An asparagine in a loop on the surface of this target can take part in hydrogen bonds through both its backbone and its side-chain amide. Around it lie leucines, a methionine and several acidic residues. The target is a SMAD/FHA domain-containing protein from Basidiobolus meristosporus CBS 931.73, and the binder is a nanobody. Every structure and binding effect described here is predicted by computer, and none is measured in a lab.

Target sequence: MRAFSLSDVSDLPPTLVLESLNGNFQTKKLELFDKVKIGRQVSAKTCPEVNNGYFNSKVLSRTHAEVWLENGQVYIKDLKSSNGTYLNNCRLSPEGVESQPFQLKNEDLLDFGVDILETDNTGKADLKPVTIMVKLTMVCKH

Starting nanobody: DVQLQASGGGSVQAGGSLRLSCVASQNIFNAKAMGWYRQVPGSQRERVALISRGGIKYAGSVEGRFTISRDNAKNSIYLQMNNLKPEDSAVYYCRAYIFGTYWGQGTQVTVSS

The predicted pose of the binder on its target:
């Protein structure tokens, strides 16, 4: 079988699908016309939507990571997050350090944050990372 | 470095059953996810089943017929394949997301009419 090439597809960018492995968020579908910021919701402006990188999760930093398309490939970079970005269970950079770019591939496992035991005025809470199965899909016109 | 050894493939007639095994060289307790993928020559590997802390997911084409399971004491995952169809013929690979991602060597499953 011949390898699928970008010349065989419309000029639309690939869609980055963020599928939840634990069901704690709706599957996201990001069209990478521009860089997309990943982070924690802090206002109505950063409300989580299917087509943005915002999550209602305390384990994420407000500015956690970003994803983008470059030369036909999708990349991710950690933006000095406190709790880290993990690609296939490998942390991309130390706490508070911006990572270099890493390519995202179909079926990669991506985590934003780690398990955190948090104590608040209602007792302890077990905060879970945002755990994602990455899907890269090409948008094909009918 | 994690080594995965897949086994249990073979030839069966349609409607038959097989059980695949995958043994890891180190403790799978820390794996974020483990699963089974399959590949027909000329195609990309496709996910068949995945087990993680978030639960179990199956490809639609195998749901109800295949069951993934995990035995931490034996450092193993399994794929019970029932009611096999010719379209299930492929090389089956186990995969682990432990520290990085690792693949087994694969085991051939052939289902005849």
């Amino acid at each position: 079988m011949r390898a699928f090439s970008l010349s065989d597809v419309s000029d639309l960018p690939p869609t980055l699908v963020l599928e939840s492995l634990n069901g704690n968020f709706q599957t996201k579908k990001l069209e990478l016309f521009d860089k997309v910021k990943i982070g924690r919701q802090v206002s109505a402006k950063t409300c989580p939507e299917v087509n943005n990188g915002y999550f209602n999760s305390k384990v994420l930093s407000r500015t956690h990571a970003e994803v983008w398309l470059e030369n036909g490939q999708v990349y991710i970079k950690d933006l000095k997050s406190s709790n880290g970005t993990y690609l296939n269970n490998c942390r991309l950079s130390p706490e508070g350090v911006e990572s270099q770019p890493f390519q995202l591939k179909n079926e990669d496992l991506l985590d934003f944050g780690v398990d955190i035991l948090e104590t608040d005025n209602t007792g302890k809470a077990d905060l879970k990372p945002v755990t994602i199965m990455v899907k890269l899909t090409m948008v094909c016109k009918h | 470095d994690v080594q995965l050894q897949a086994s249990g493939g073979g030839s069966v007639q349609a409607g038959g059953s097989l059980r695949l095994s995958c043994v890891a060289s180190q403790n799978i307790f820390n794996a974020k996810a483990m699963g089974w993928y399959r590949q027909v020559p000329g195609s990309q590997r496709e996910r068949v089943a995945l087990i993680s802390r978030g639960g179990i997911k199956y490809a639609g084409s195998v749901e109800g017929r295949f069951t993934i399971s995990r035995d931490n004491a034996k450092n193993s995952i399994y794929l019970q394949m029932n009611n096999l169809k010719p379209e299930d013929s492929a090389v089956y690979y186990c995969r682990a997301y432990i520290f990085g991602t690792y693949w087994g060597q694969g085991t051939q499953v052939t289902v005849s009419s």

Numbering runs sequentially along each chain, without an antibody scheme. The asparagine is the target's Asn88, and it meets the nanobody's third binding loop, CDR3. Each step changes the running best, initially the starting design, and is compared with it.

## Step 1: Gly100Asp/Thr101Val

In the binder's CDR3, Gly100 makes a backbone-to-backbone hydrogen bond with target Asn88, and Thr101 rests against the same residue. What happens with aspartate and valine here?

Prediction: The variant ranks worse and has no reliable docked position. Glycine may allow a backbone shape that aspartate resists, though valine could also be responsible.

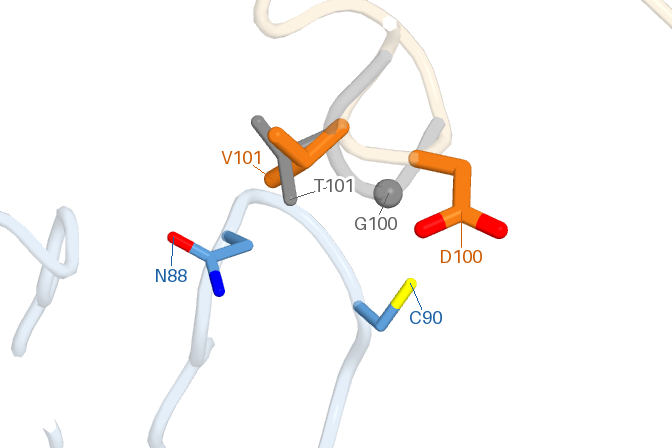
Gly100Asp/Thr101Val is overlaid on the earlier pose near Asn88 and Cys90, with old side chains gray, new ones orange and target residues blue. These views use one predicted model apiece and draw its polar contacts as dashes; some don't hold up in repeat predictions, and the text doesn't count them.

## Step 2: Tyr97Trp

Tyr97 in CDR3 lies against target Asn88 and Leu109 and hydrogen-bonds to the backbone of Glu107. How does a larger aromatic fare?

Prediction: Tryptophan ranks far better and joins the running best. It gives up the Glu107 bond but keeps both packing partners, hydrogen-bonds to Asn88 and reaches Met133. Its broad ring system probably covers this partly hydrophobic patch more fully while still offering a hydrogen-bond donor.

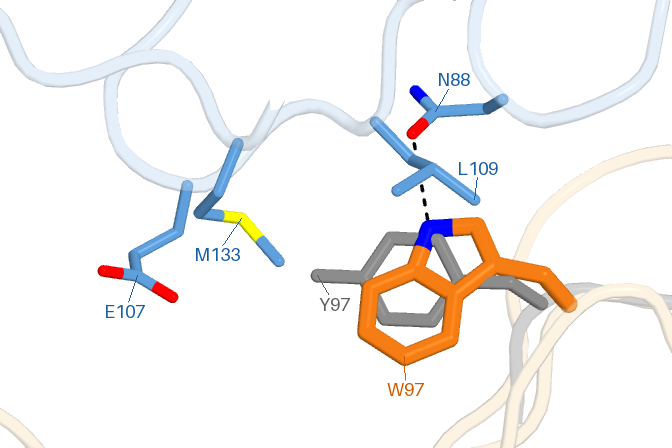
Tyr97Trp is shown with target Asn88, Glu107, Leu109 and Met133.

## Step 3: Gly54Tyr/Arg95Glu

Gly54 in CDR2 only grazes target Leu21 and Asn22, while Arg95 in CDR3 hydrogen-bonds to the backbone of Glu107. What do an added ring and a reversed charge do?

Prediction: The pair ranks far worse, with no dependable binding geometry. Glutamate cannot donate arginine's hydrogen bond and would put negative charge near acidic Glu107. That is a plausible cause, but the tyrosine is not tested separately.

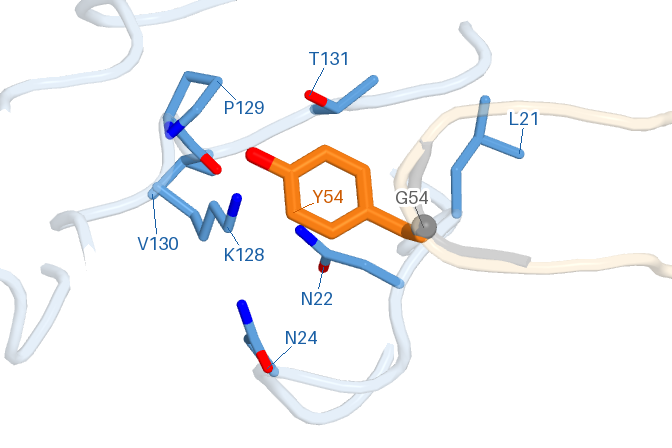
Gly54Tyr is overlaid on the earlier pose near target Leu21, Asn22 and Thr131.

## Step 4: Thr101Asn

The binder's Thr101 sits against target Asn88. Can another polar residue take its place?

Prediction: This single substitution ranks far worse. Asn101 still touches Asn88, so the contacts leave the drop unexplained. The longer amide may fit this spot less comfortably than a compact hydroxyl side chain.

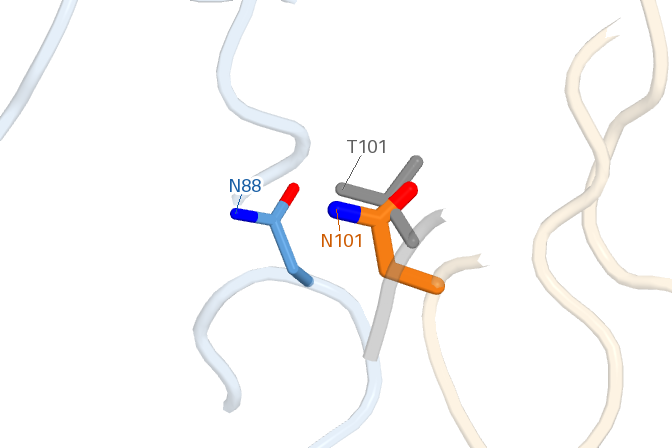
Thr101Asn is shown beside target Asn88.

## Step 5: Trp97Glu

Trp97 hydrogen-bonds to target Asn88 and lies across Asn88, Leu109 and Met133. What if it becomes glutamate?

Prediction: The design ranks far worse, and its placement becomes uncertain. The likely reason is that glutamate removes a large nonpolar surface and brings a negative charge to a patch bordered by acids.

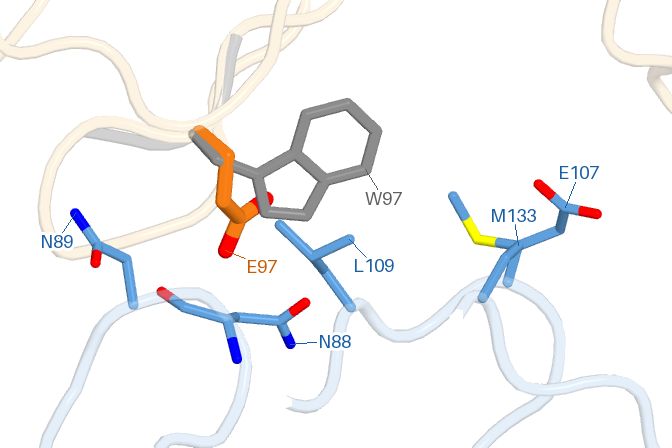
Trp97Glu is overlaid on the earlier pose among target Asn88, Glu107, Leu109 and Met133.

## Step 6: Lys57Arg/Gly100Leu

In the running best, CDR2's Lys57 touches target Leu21 and hydrogen-bonds to the backbone of Ser20. Gly100 has its backbone bond to Asn88. How do two larger residues compare?

Prediction: Together they rank far worse, and no convincing complex emerges. Arginine keeps the positive charge, so leucine in glycine's place is the likelier suspect, though the effects cannot be separated.

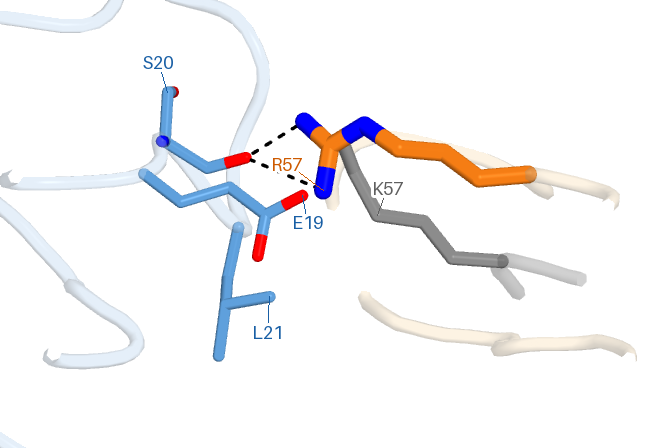
Lys57Arg is shown near target Glu19, Ser20 and Leu21.

## Step 7: Arg95Tyr/Thr101Tyr

Arg95 bonds to the backbone of target Glu107, and Thr101 contacts Asn88. What comes of putting tyrosine at both CDR3 positions?

Prediction: The double tyrosine ranks far worse and cannot be placed with confidence. Losing arginine's charged donor could be the cause, as could crowding next to Asn88.

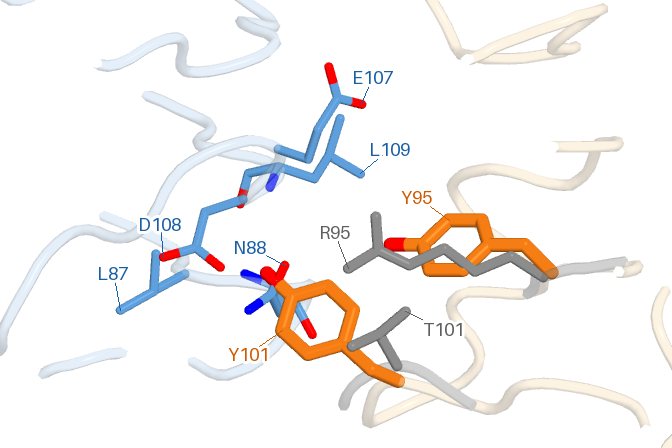
Arg95Tyr/Thr101Tyr is overlaid on the earlier pose near target Asn88, Glu107 and Leu109.

## Step 8: Arg53Ser/Gly100Lys

Arg53 in CDR2 forms a salt bridge with target Asp115, and Gly100 bonds to the Asn88 backbone. What happens when one loop loses a positive charge and the other gains one?

Prediction: The ranking is far worse, with the docking unresolved. Serine cannot make the salt bridge, and lysine may strain the loop at Asn88. Either or both could matter.

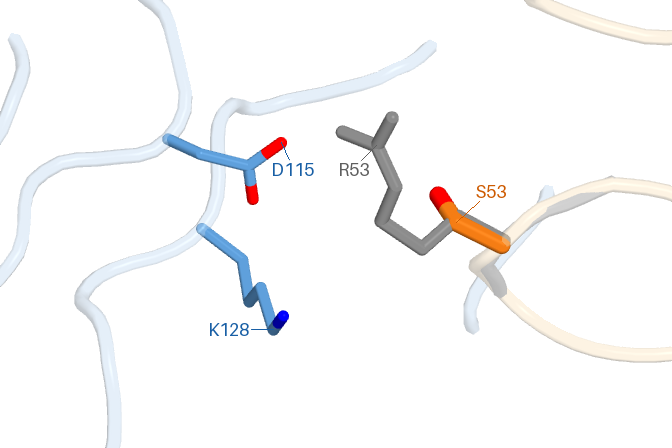
Arg53Ser is overlaid on the earlier pose near target Asp115 and Lys128.

## Step 9: Phe99Gly/Gly100Thr

CDR3's Phe99 brushes target Asn89 and Cys90, next to Gly100 and its bond with Asn88. Can the glycine move one place earlier, with threonine following it?

Prediction: This arrangement ranks far worse and yields no trustworthy pose. Removing the ring and putting a branched residue at position 100 may both reshape the loop.

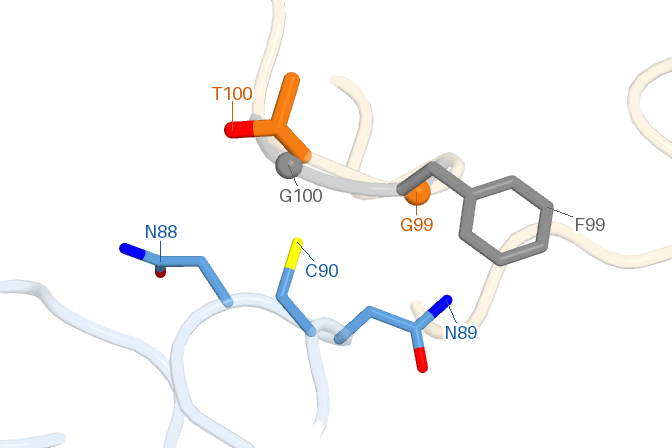
Phe99Gly/Gly100Thr is overlaid on the earlier pose near target Asn88, Asn89 and Cys90.

## Step 10: Trp97Leu/Gly100Asn

Trp97 and Gly100 both hydrogen-bond to target Asn88, and the tryptophan also covers Leu109 and Met133. How do leucine and asparagine serve?

Prediction: They rank far worse, and the binder shifts. Leu97 still meets Leu109 and Met133, but both bonds to Asn88 disappear, and Asn100 only skims Asn88 and Asn89. The binder gains contacts elsewhere, including a bond from Ser52 to the target's Leu21 backbone, while Arg53 loses its salt bridge and Lys57 its hydrogen bond. Hydrophobic contact apparently does not make up for these polar links.

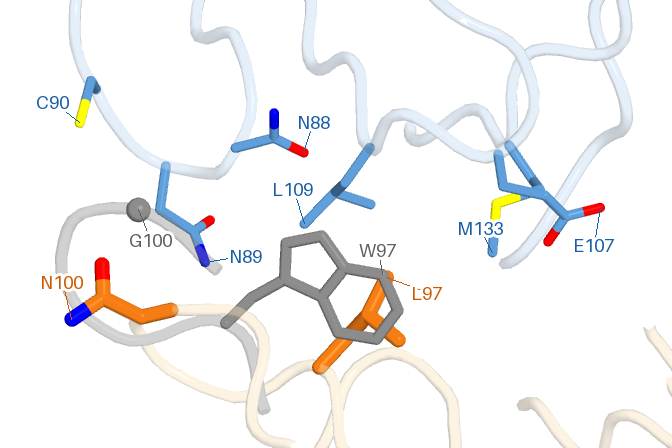
Trp97Leu/Gly100Asn is shown with target Asn88, Asn89, Leu109 and Met133.

## Step 11: Ala33Pro/Phe99Trp

Ala33 in CDR1 lightly touches target Leu109, and Phe99 has only glancing contact with Asn89 and Cys90. What do proline and tryptophan do at these margins?

Prediction: The variant ranks far worse, without a well-defined position on the target. Such faint original contacts explain little. Proline may distort the binder's backbone, or tryptophan may be too bulky.

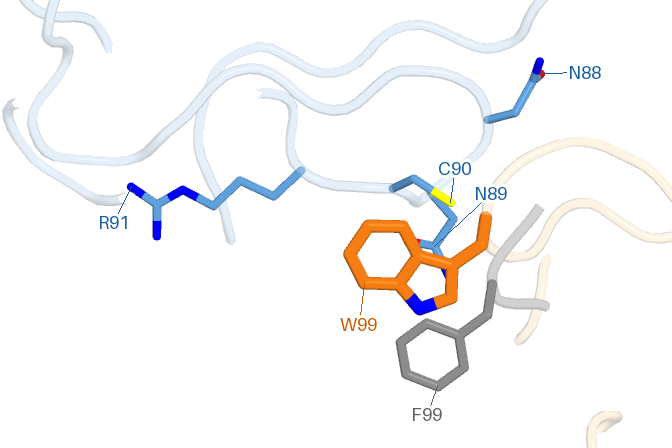
Phe99Trp is overlaid on the earlier pose near target Asn89, Cys90 and Arg91.

## Step 12: Leu50Ile/Gly54Ile

In CDR2, Leu50 leans on target Leu21, while Gly54 hardly reaches Leu21 and Asn22. Do two isoleucines change the picture?

Prediction: The design ranks about the same, so neither substitution is kept. Ile50 maintains the Leu21 contact and Ile54 settles against Asn22. This edge seems to have room for a side chain without rewarding it.

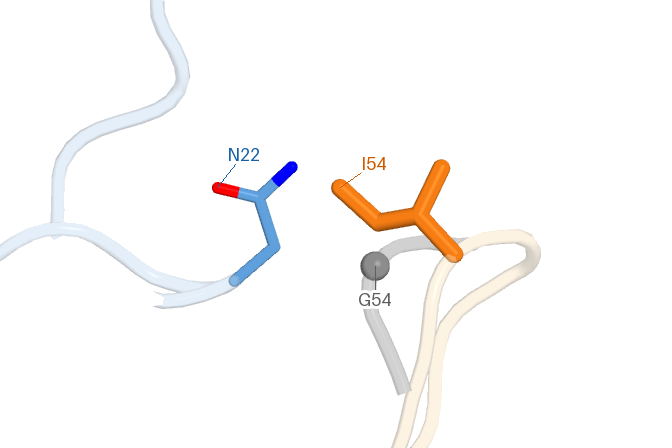
Gly54Ile is shown beside target Asn22.

## Step 13: Arg95Lys

The binder's Arg95 donates a hydrogen bond to the backbone of target Glu107. Is lysine, with the same charge, equivalent?

Prediction: Lysine ranks far worse, even though it keeps that bond. Elsewhere, the binder's Asn30 gains a backbone bond to target Asn89 and Leu50 reaches Met133, while Lys57 loses its bond to Ser20. These changes do not clearly account for the drop. Arginine's flat, broad tip may seat the binder in a way lysine cannot.

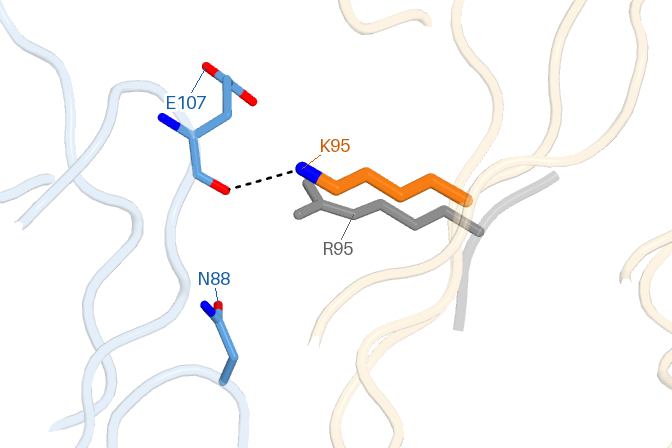
Arg95Lys is shown with target Asn88 and Glu107.

## Step 14: Gly54Gln

The binder's Gly54 is just within reach of target Leu21 and Asn22. What does a long polar side chain do here?

Prediction: The ranking is essentially unchanged, and glycine stays. Gln54 touches Asn22 and Thr131, but as with isoleucine, extra contact from this position brings no evident gain.

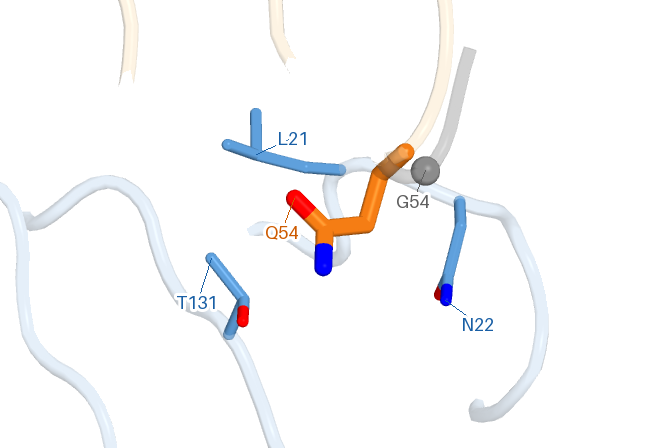
Gly54Gln is shown with target Leu21, Asn22 and Thr131.

## Step 15: Lys32Arg/Thr101Ser

In the running best, CDR1's Lys32 lies against target Asn89 and Leu109 and forms a salt bridge with Asp111. Thr101 touches Asn88. How do two conservative swaps fare?

Prediction: The pair ranks better, and both are carried forward. Arg32 retains lysine's contacts and adds a hydrogen bond to target Thr131, while Ser101 stays against Asn88. Arginine's extra donors offer a reasonable explanation, but the smaller serine may contribute too.

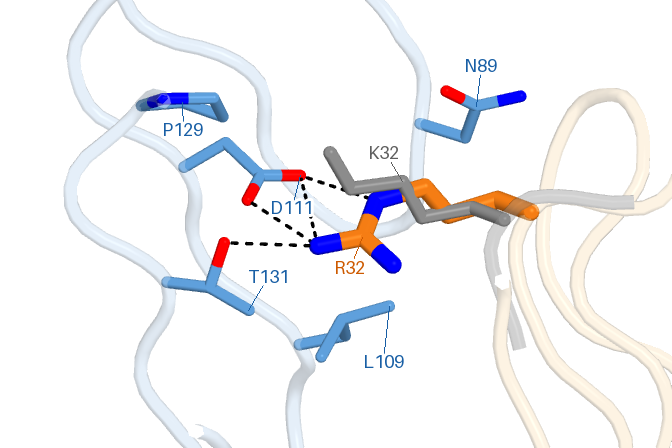
Lys32Arg is shown with target Asn89, Leu109, Asp111 and Thr131.

## Step 16: Leu50Ile/Gly55Ile

Leu50 contacts target Leu21, and Gly55, also in CDR2, has no consistent contact with the target. What happens with isoleucine at these two positions?

Prediction: This design ranks better and becomes the running best. Ile50 stays on Leu21 and Ile55 gains contact with Asn22, although Trp97 no longer rests on Met133. Since Ile50 also appeared in the neutral step 12, the new surface at position 55 is the likelier source of the gain, but neither substitution is tested alone.

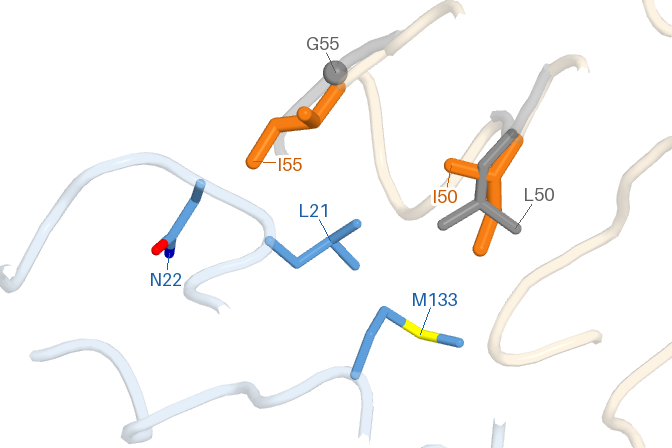
Leu50Ile/Gly55Ile is shown with target Leu21, Asn22 and Met133.

## Step 17: Lys57Tyr/Arg95Lys

Lys57 touches target Leu21 and bonds to the Ser20 backbone, while Arg95 bonds to the Glu107 backbone. How do tyrosine and lysine compare?

Prediction: The combination ranks worse. Tyr57 keeps the Leu21 contact without the Ser20 bond, and Lys95 still bonds to Glu107. Trp97 trades its hydrogen bond to Asn88 for one to the Glu107 backbone and regains Met133, Phe99 meets Asn89, and Arg53 loses its salt bridge with Asp115. The lost polar links may outweigh the gains, and step 13 already casts doubt on Lys95.

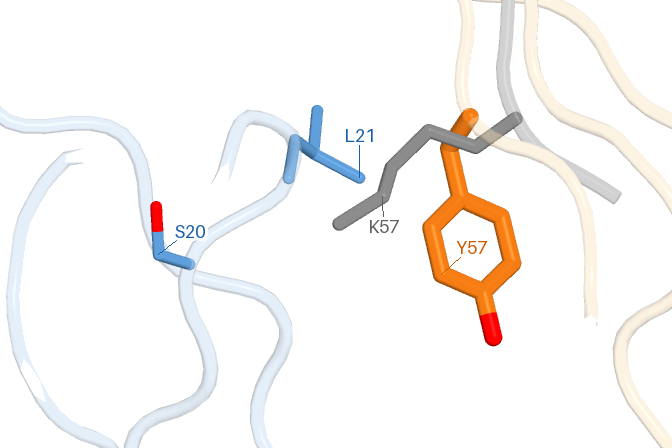
Lys57Tyr is shown with target Ser20 and Leu21.

## Step 18: Phe99Tyr

The binder's Phe99 now skims target Asn88, Asn89 and Cys90. Does adding a hydroxyl to its ring matter?

Prediction: The two designs rank about level, and phenylalanine is retained. Tyr99 makes the same faint contacts, so its hydroxyl apparently finds no useful partner.

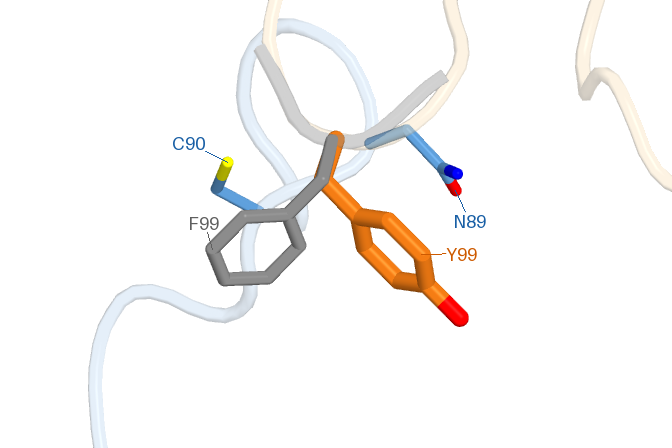
Phe99Tyr is shown near target Asn89 and Cys90.

## The resulting design

The best design overall comes from step 16 and carries Lys32Arg/Leu50Ile/Gly55Ile/Tyr97Trp/Thr101Ser. It ranks far better than the starting nanobody, and its interface is predicted with confidence.

Final sequence: DVQLQASGGGSVQAGGSLRLSCVASQNIFNARAMGWYRQVPGSQRERVAIISRGIIKYAGSVEGRFTISRDNAKNSIYLQMNNLKPEDSAVYYCRAWIFGSYWGQGTQVTVSS

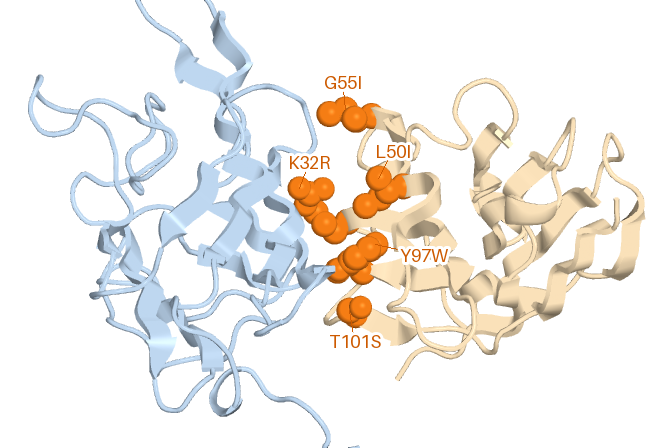
The final complex is shown with the target pale blue, the binder pale orange and the side chains that differ from the start as orange spheres.

## What this target wants

The predictions favor a CDR3 fitted closely to target Asn88 and Asn89. Binder position 97 does best with tryptophan, which combines a hydrogen bond to Asn88 with packing against Leu109. Ile98 and Gly100 supply backbone bonds, and position 101 appears to suit a small hydroxyl residue. Every variant replacing Gly100 ranks lower, though each also carries another substitution.

Around this center, the modelled interface relies on positively charged binder residues. Arg95 bonds to the target's Glu107 backbone and is preferred over lysine. Arg32 pairs with Asp111 and bonds to Thr131, Arg53 pairs with Asp115, and Lys57 bonds to the Ser20 backbone. In the framework, never varied here, Arg47 forms salt bridges with Glu19 and Glu107, and Tyr37 also bonds to Glu107.

At target Leu21 and Asn22, the predictions favor aliphatic side chains at binder positions 50 and 55. Position 54 accepts isoleucine or glutamine, and position 99 tyrosine, without benefit. The computed results argue against acidic residues at 95 or 97, larger residues at 100 or 101, and changes that give up the hydrogen bonds to Asn88.